Minibinder variants against a Rotaria NHL repeat protein

A tryptophan stands out at this site, offering its broad ring to the binder's first helix. It sits in a strand of the target, an NHL repeat-containing protein from unclassified Rotaria, of which the sequence below may be a single domain.

Target: MFMSTPYFCFILVPLRASTVDIHPNATWSTNSIAVVEGNGQGSGTNQLHYPCGLYVDEDLTIYVADNYNHRIVEWKSGATNGKVVAGGNGDHQLNGPTDVIIDKESDNLIISDYENKRVVRWPRRNGTRGETIIANIACYASGQEQGNNLKQLDHPKGVVVDQLDTVYVTDAGDNRIIRWPKLATQETVIIGGNDEGAQANQIWNPIGLTFDLHGNLYVVEYWNNRVQKFNTS

Starting minibinder, 80 residues: GLSPKEIDVLTINALRIQAKASFKFLVITDPKAALEAFVKMYSEFRPYIKELAKSDNPDYKDLFKAFEKFYKKLKEEAAQ

This is the structural model for those sequences.
């Protein structure tokens, strides 16, 4: 199926609606718990290299788009190592993936295969190749300065919208997570703004974000090569 | 032109609509249903991206033109 239309740009960045009800007065701890970390940048199954989007399953398993390793890594709750579940074998089946979700009905990963300009469907279990479901995505005309097509939204790199139409965005440029209630004209910083760094109260170049079923917030840090969890208070 | 605050508000509203629509497209397998969902989403999205296209950022102008061209084709196809 060939689809080269502008509307598929949305699915090359970590944008999604939450299936979890977030209380309008929810707050989150200012100190994180690292849930995918901290063995430095690399290609080992206990490492990430410039990760982007993520998905958190109901059993708290984490799937991460490990962008520069060209793979999707599955990380079971409490694990000290991940498992490569898509790509990562040098055959260019994935190239610079930026996001992943699970289609529960078909038991497939749905992957934004950014540098191949496509979306692929990949068997969640024991898959060795992906099927292209959207191809030839060419929706950004002139973002040449940064070397990729995500530059139109330089600061907001990841977005999740809850059932109250509140928008939560990663502001990668200012190293913070921002909350925008429906009808608001001003934002609230809910996480970050404490200088860049690797400390528990710091985030550095946040990209993907999502909630788990308990309302805890997960953030992928591109420059720190880790995923942090912020418990709801 | 648009103030930085006006750009932020417009951008957030465009992202809100996009994020809500993007998840649905990833799980819709019926081509006609996918087209109808896109047309409905774009009608909500269009005012925000059209207003952003008034900014000095040429990427918003190009994006608006591309969506307008595609929207016209989809609207014709959806109407049969």
């Amino acid at each position: 199926m060939f689809m080269s239309t502008p509307y598929f740009c949305f699915i090359l960045v970590p944008l999604r609606a939450s299936t979890v009800d977030i209380h309008p007065n929810a707050t989150w701890s200012t100190n994180s718990i690292a849930v995918v970390e901290g063995n430095g940048q690399g290609s080992g199954t206990n490492q990430l290299h410039y990760p982007c989007g993520l998905y958190v399953d109901e059993d708290l398993t984490i799937y991460v788009a490990d962008n520069y390793n060209h793979r999707i890594v599955e990380w079971k709750s409490g694990a000290t190592n991940g498992k490569v579940v898509a790509g990562g074998n040098g055959d260019h089946q994935l190239n610079g993936p930026t996001d992943v979700i699970i289609d529960k009905e078909s038991d497939n990963l749905i992957i934004s295969d950014y540098e191949n300009k496509r979306v692929v469907r990949w068997p969640r279990r024991n898959g060795t190749r992906g099927e292209t479901i959207i191809a030839n995505i060419a929706c950004y005309a002139s973002g040449q300065e940064q070397g990729n097509n995500l530059k139109q939204l330089d600061h907001p790199k990841g977005v999740v919208v809850d059932q109250l139409d509140t928008v939560y965005v990663t502001d990668a440029g200012d190293n913070r997570i921002i909350r925008w209630p429906k009808l608001a004209t001003q934002e609230t910083v809910i996480i970050g703004g404490n200088d860049e760094g690797a400390q528990a109260n710091q985030i550095w170049n946040p990209i993907g974000l999502t909630f788990d079923l308990h309302g805890n917030l997960y953030v992928v840090e591109y420059w720190n090569n880790r995923v942090q969890k912020f418990n709801t208070s | 032109g648009l103030s930085p605050k006006e750009i932020d508000v417009l951008t957030i509203n465009a992202l809100r609509i996009q994020a809500k629509a993007s998840f649905k497209f990833l799980v819709i397998t019926d081509p006609k249903a996918a087209l109808e969902a896109f047309v409905k989403m774009y009608s909500e999205f269009r005012p925000y991206i059209k207003e952003l296209a008034k900014s000095d950022n040429p990427d918003y102008k190009d994006l608006f033109k591309a969506f307008e061209k595609f929207y016209k084709k989809l609207k014709e196809e959806a109407a049969q």

All structures and outcomes here are computed, and none has been confirmed by experiment.

At the start, the binder's helix 1 runs from target W180 past V167 and V161 to I101, while helices 2 and 3 meet a target loop carrying P6, Y7 and F10. Each mutant is made from the best design so far, called the template.

Mutant 1. The edits are F to V at position 23, in helix 1, and F to I at position 70, in helix 3. The first ring touches target I101, the second P6 and Y7. The mutant scores level with the template, which stays. V23 only grazes target A17, while I70 keeps both loop contacts, suggesting that neither ring is essential.

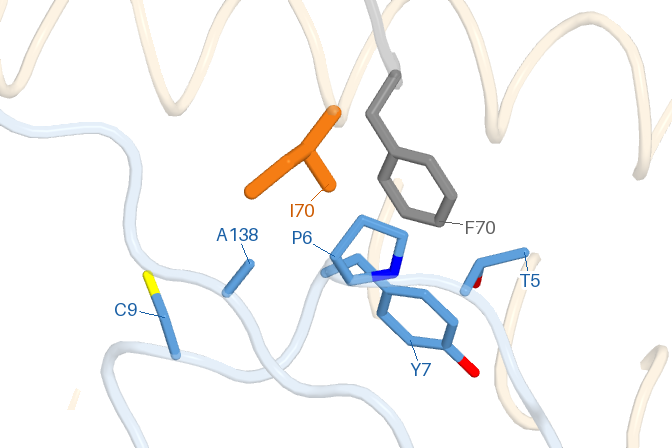
F to I at position 70 beside target P6 and Y7, with the old side chain gray, the new one orange and target residues blue. Throughout, dashed lines are the polar contacts of just the one model drawn; some don't hold up in repeat predictions, and the text doesn't count them.

Mutant 2. F to M at position 45, a helix 2 site with no steady target contact, joins F to E at position 70, whose ring lies against target P6 and Y7. This pair ranks better and becomes the template. The binder shifts, E70 brushes target Y140, and binder F23 leaves target I101. These contacts do not explain the gain, and neither edit can be credited alone.

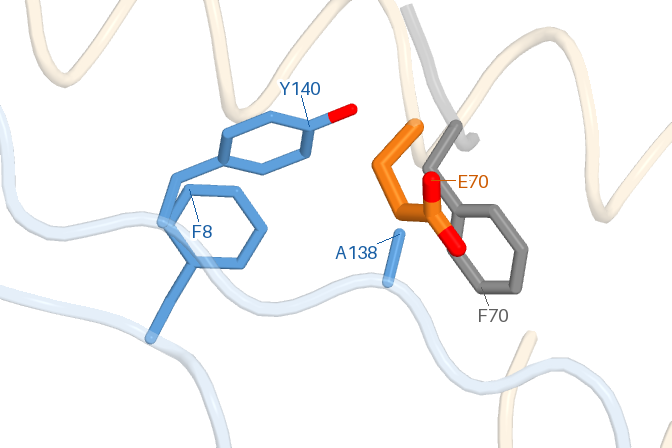
F to E at position 70 near target F8, A138 and Y140, with the old binder laid onto the new pose.

Mutant 3. Helix 3 takes D to R at position 62 and F to L at position 67, where neither template residue steadily touches the target. The mutant comes out far behind in the prediction and is dropped. The pose moves, and the new residues also lack steady contacts. The reversed charge or smaller side chain may act indirectly, by changing how the helix sits.

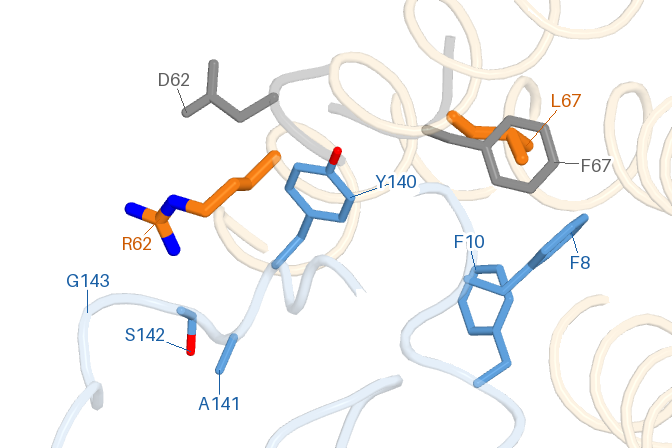
D to R at position 62 and F to L at position 67, with target F8, F10 and Y140.

Mutant 4. F to I at position 23 replaces a ring now resting on target A17, and Y to N at position 60 changes a helix 3 residue without a steady partner. The ranking is about the same, so the template stands. In the shifted pose neither new residue holds the target, so the ring's contact with A17 seems dispensable.

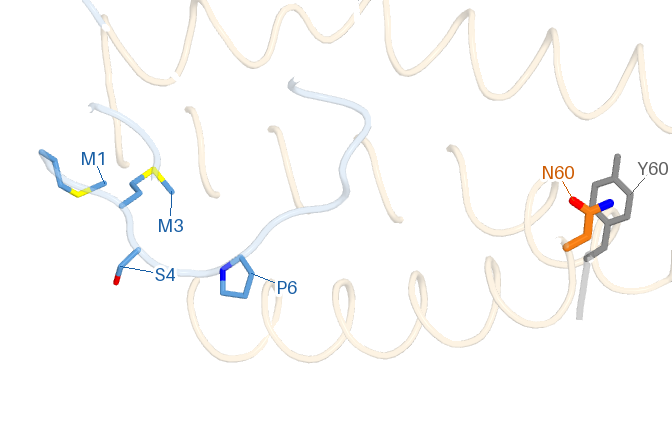
Y to N at position 60, with target M1, M3, S4 and P6.

Mutant 5. D to N at position 62 and K to L at position 73 remove two helix 3 charges, neither in steady contact with the target. The result scores far below the template and is discarded. The binder cannot be placed reliably, leaving no contacts to interpret. Mutant 3 also replaces D62, which hints that it matters, though both carry a second edit.

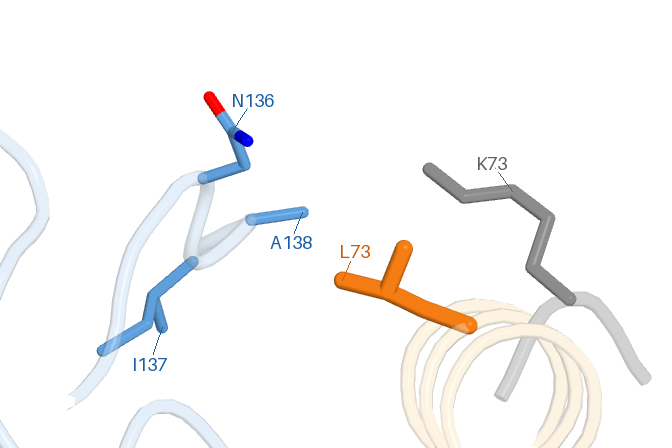
K to L at position 73 near target N136, I137 and A138, with the mutant laid onto the template's pose.

Mutant 6. A to V at position 19 enlarges a helix 1 residue lying against target L15 and R16. The prediction is essentially a tie, and alanine stays. V19 reaches target R16, V159 and V161, but the binder moves and its own L15 loses target V159. Gains and losses plausibly cancel.

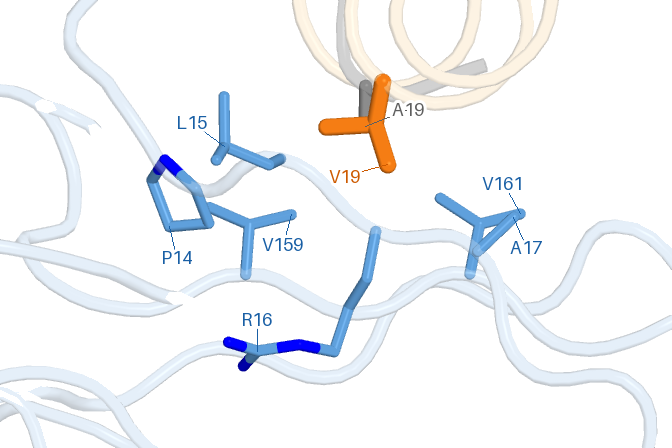
A to V at position 19, among target L15, R16, V159 and V161.

Mutant 7. I to F at position 12 alters the helix 1 contact with target V167 and W180, while T to W at position 29 alters a loop residue that skims target R121. This is expected to be a much weaker binder, and neither edit is kept. F12 adds target V169 and I178, and W29 meets R121 and I133 and hydrogen-bonds to D103. However, the pose shifts and binder K5 loses a salt bridge to target E187. The larger rings may win local contacts at the cost of the overall fit.

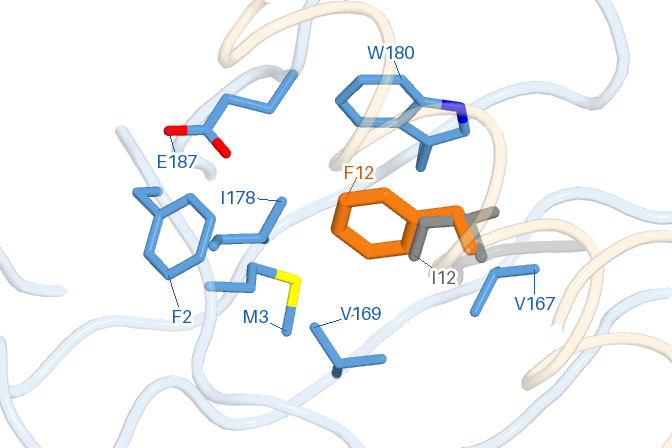
I to F at position 12, with target V167, V169, I178 and W180.

Mutant 8. The only edit is F to T at position 23, where the ring leans on target A17. It comes out ahead in the prediction and is carried forward. The pose adjusts, and T23 both touches A17 and hydrogen-bonds to its backbone. The hydroxyl is the likely reason: valine and isoleucine branch similarly but lack it, and their mutants, each with another edit, only tie.

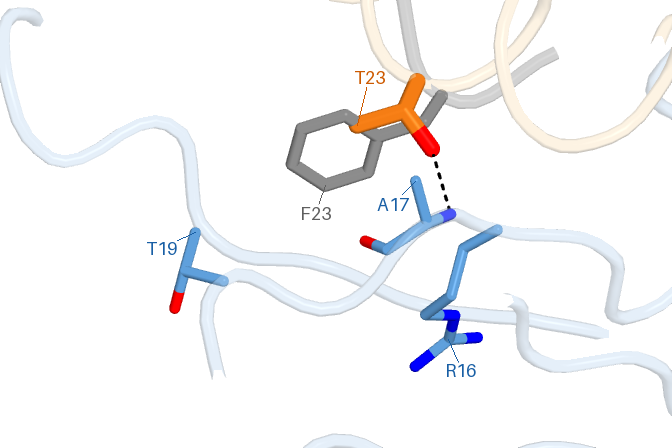
F to T at position 23, beside target R16, A17 and T19.

Mutant 9. Helix 1 receives V to E at position 9, which contacts target W180 and T185, and F to A at position 25, which contacts target F10. The mutant scores above the template and replaces it. E9 only grazes the valine's partners and A25 has no steady contact. Elsewhere, binder K5 gains a hydrogen bond to the backbone of target T185, and binder F38 and Y42 reach target I11 and F10, respectively. Removing the ring may make room for helix 2, though the two edits are not tested apart.

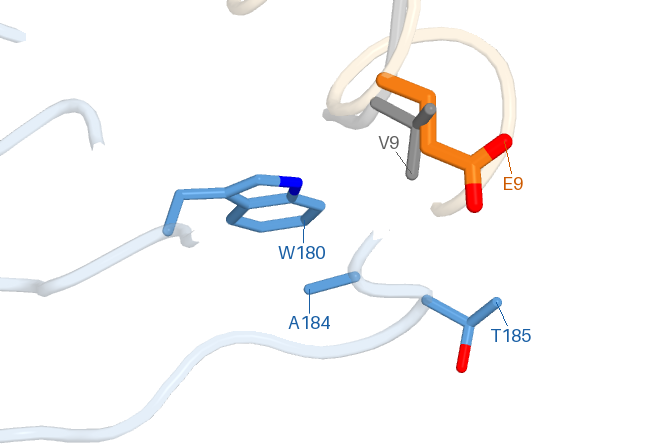
V to E at position 9, with target W180, A184 and T185.

Mutant 10. L to W at position 26 comes with D to I at position 59. L26, in helix 1, nestles against target I101, I110 and V119; D59, in helix 3, touches target P6 and hydrogen-bonds with Y140 and S142. The pair ranks worse and is set aside. W26 spreads onto target D99 and S112, while I59 makes neither hydrogen bond. Crowding, the lost bonds or both could be responsible.

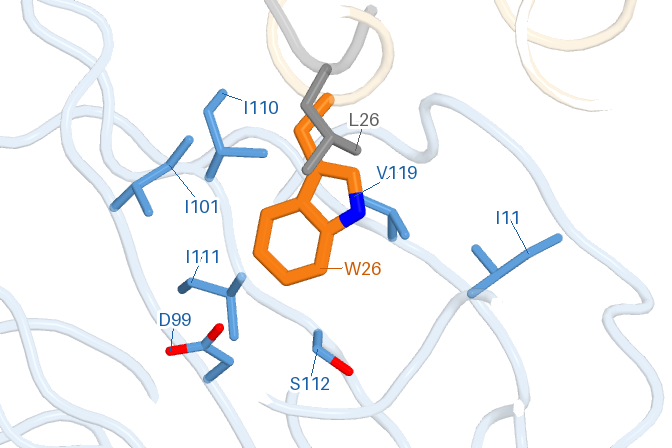
L to W at position 26, with target D99, I101, I110, S112 and V119.

Mutant 11. A to Q at position 34 lengthens a helix 2 residue with no steady target partner. The rank hardly moves, and the template is retained. Q34 reaches target I134, but binder K5 loses its hydrogen bond to target T185, perhaps an even trade.

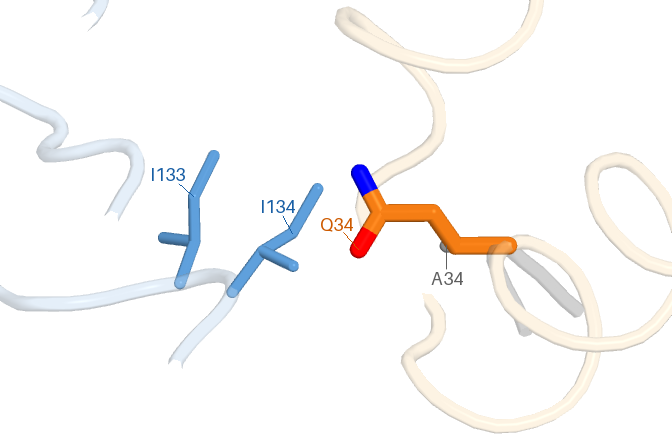
A to Q at position 34, near target I133 and I134.

Mutant 12. M to V at position 41 shortens a helix 2 residue on target F10, and E to V at position 70 changes one now on target A138. Expected to be a weaker binder, this mutant is not kept. V41 still meets F10, but V70 hardly reaches A138, and binder K5 and K73 lose hydrogen bonds to the backbone of target T185 and N136. Those losses may account for the drop, whichever edit causes them.

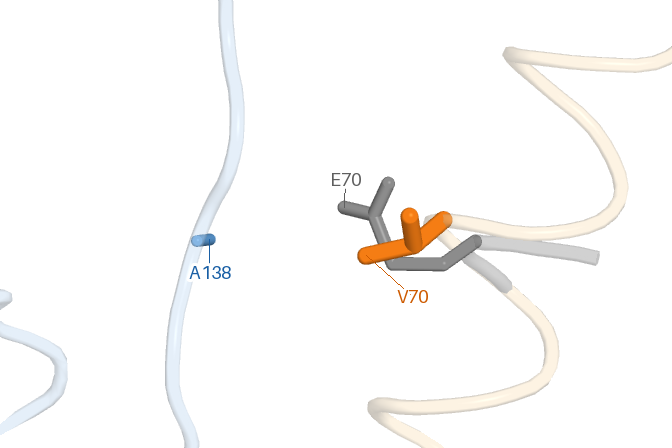
E to V at position 70, beside target A138.

Mutant 13. L to E at position 15 changes the helix 1 residue on target V159, alongside M to I at position 41, on target F10. The mutant ranks far worse, leaving the template in place. I41 retains F10, and E15 keeps V159 while adding a salt bridge to target K157. Partly burying a charge among nonpolar residues may cost more than the bridge repays, although a branched residue at position 41 could also hurt, as it might in mutant 12.

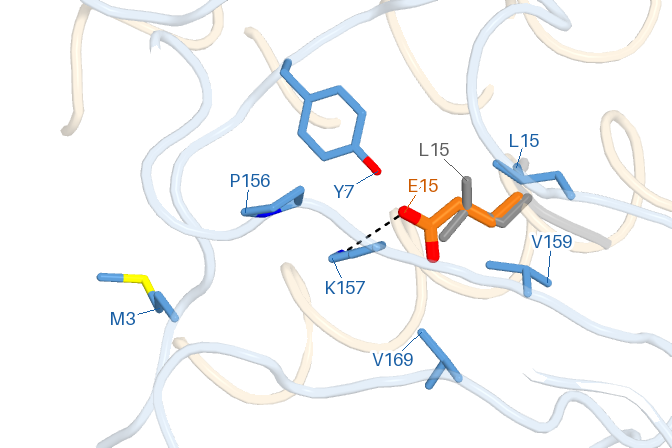
L to E at binder position 15, with target L15, K157 and V159.

Mutant 14. L to E at position 26, on its own, replaces the leucine against target I101, I110 and V119. It scores below the template, so leucine stays. Of those three partners, E26 keeps only I110. A carboxylate is probably a poor match for this oily strand surface.

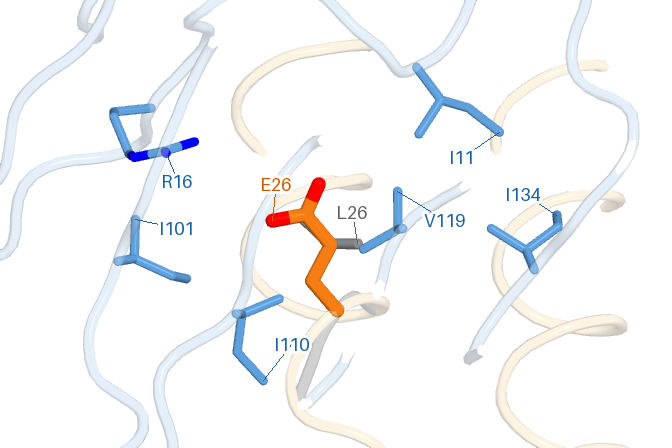
L to E at position 26, with target I101, I110 and V119.

Mutant 15. D to F at position 8, a helix 1 residue touching target M1, F2 and W180, accompanies L to I at position 26, on target I101, I110 and V119. The prediction puts this mutant far behind, and it is dropped. Binder F8 keeps only W180, I26 loses I101, and the shifted binder's P4 and I7 leave target M1. Both ends of helix 1 appear to loosen, so either edit could be to blame.

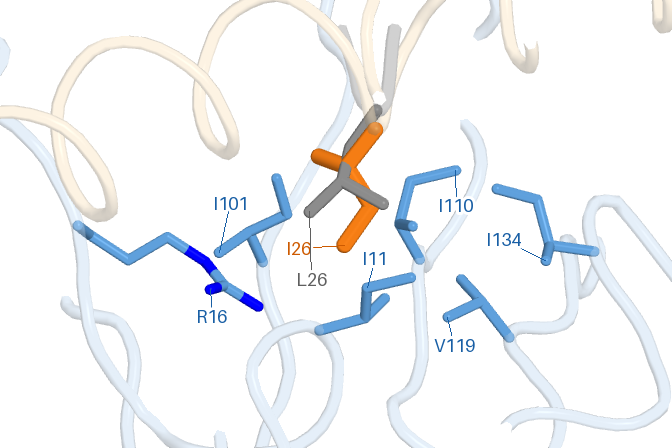
L to I at position 26, with target I101, I110 and V119.

Mutant 16. S to M at position 22 extends a helix 1 residue that just brushes target I11 and L15. It scores on a par with the template and is not adopted. M22 reaches target F10 as binder M41 loses it, so one methionine seems to stand in for the other.

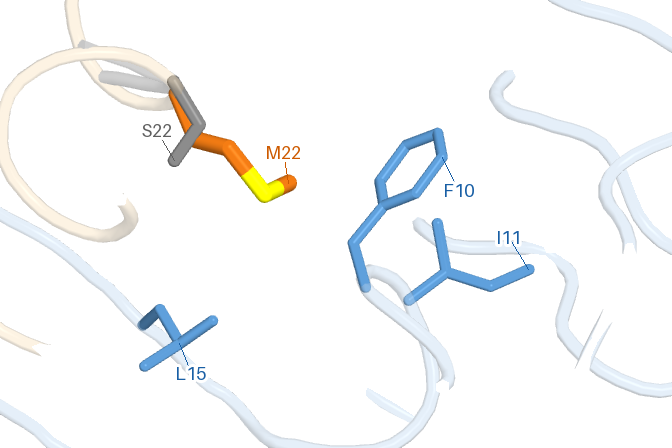
S to M at position 22, near target F10, I11 and L15.

Mutant 17. Helix 3 takes L to M at position 63, which touches target P6, F8 and Y140, and E to W at position 70, which touches target A138. The mutant ranks about even with the template, which remains. M63 keeps the same partners, and W70 adds target F10, N136 and I137, while binder K73 loses its hydrogen bond to N136. The added packing may merely offset that loss.

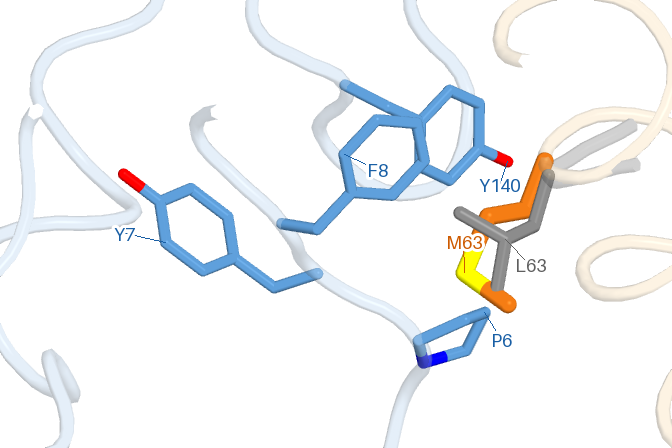
L to M at position 63, among target P6, F8 and Y140.

Mutant 18. Y to E at position 42 replaces a helix 2 ring lying against target F8 and F10. Predicted binding is little changed, and tyrosine stays. E42 still touches F10, suggesting that this position's contact with F8 adds little.

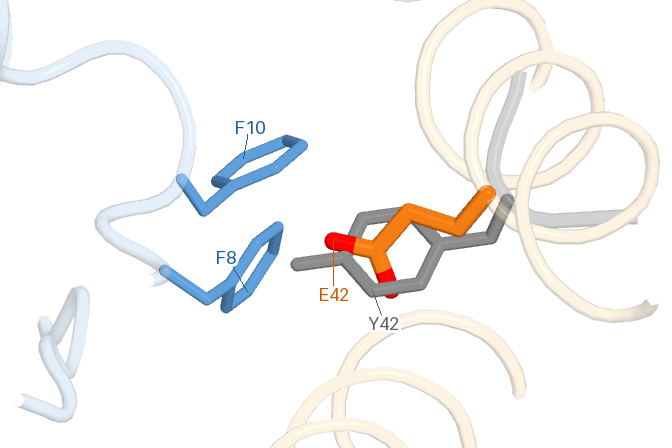
Y to E at position 42, beside target F8 and F10.

The best design overall is mutant 9, which ranks far better than the start and has a confidently predicted interface. Its accumulated edits leave E9, T23, A25, M45 and E70.

Final sequence: GLSPKEIDELTINALRIQAKASTKALVITDPKAALEAFVKMYSEMRPYIKELAKSDNPDYKDLFKAFEKEYKKLKEEAAQ

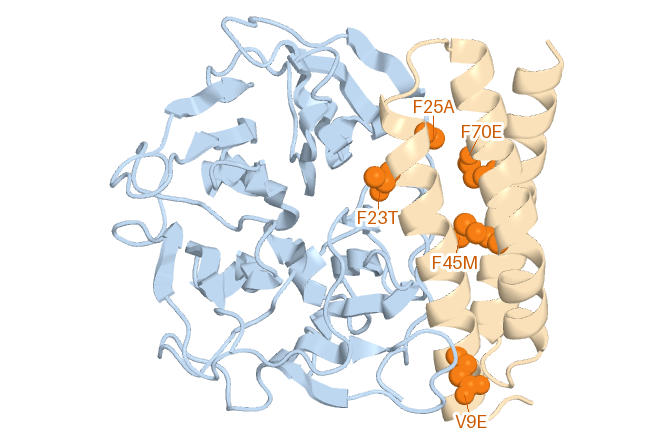
The whole final complex, with the target pale blue, the binder pale orange and side chains that differ from the start as orange spheres.

The predictions favor a first helix with medium-sized nonpolar side chains on the target's strands: binder I12 on V167 and W180, L15 on V159, and L26 on I101, I110 and V119. Polar residues complete that face, with binder D8 against the target's first residues, binder R16 and K20 engaging target D165, and a small hydroxyl side chain at position 23 bonding to the backbone of target A17. Across the target's loops, binder F38, M41 and L63 supply nonpolar packing, while D59 and K73 supply hydrogen bonds.

Binder positions 19, 22, 34 and 42 tolerate the replacements tried. The predictions argue against glutamate at position 26 and, less certainly because the edits come in pairs, against large rings at 8, 12, 26 or 29, a charge at 15, valine or isoleucine at 41, and replacing D59, D62, F67 or K73. They favor keeping the whole interface seated over adding contacts at any one spot.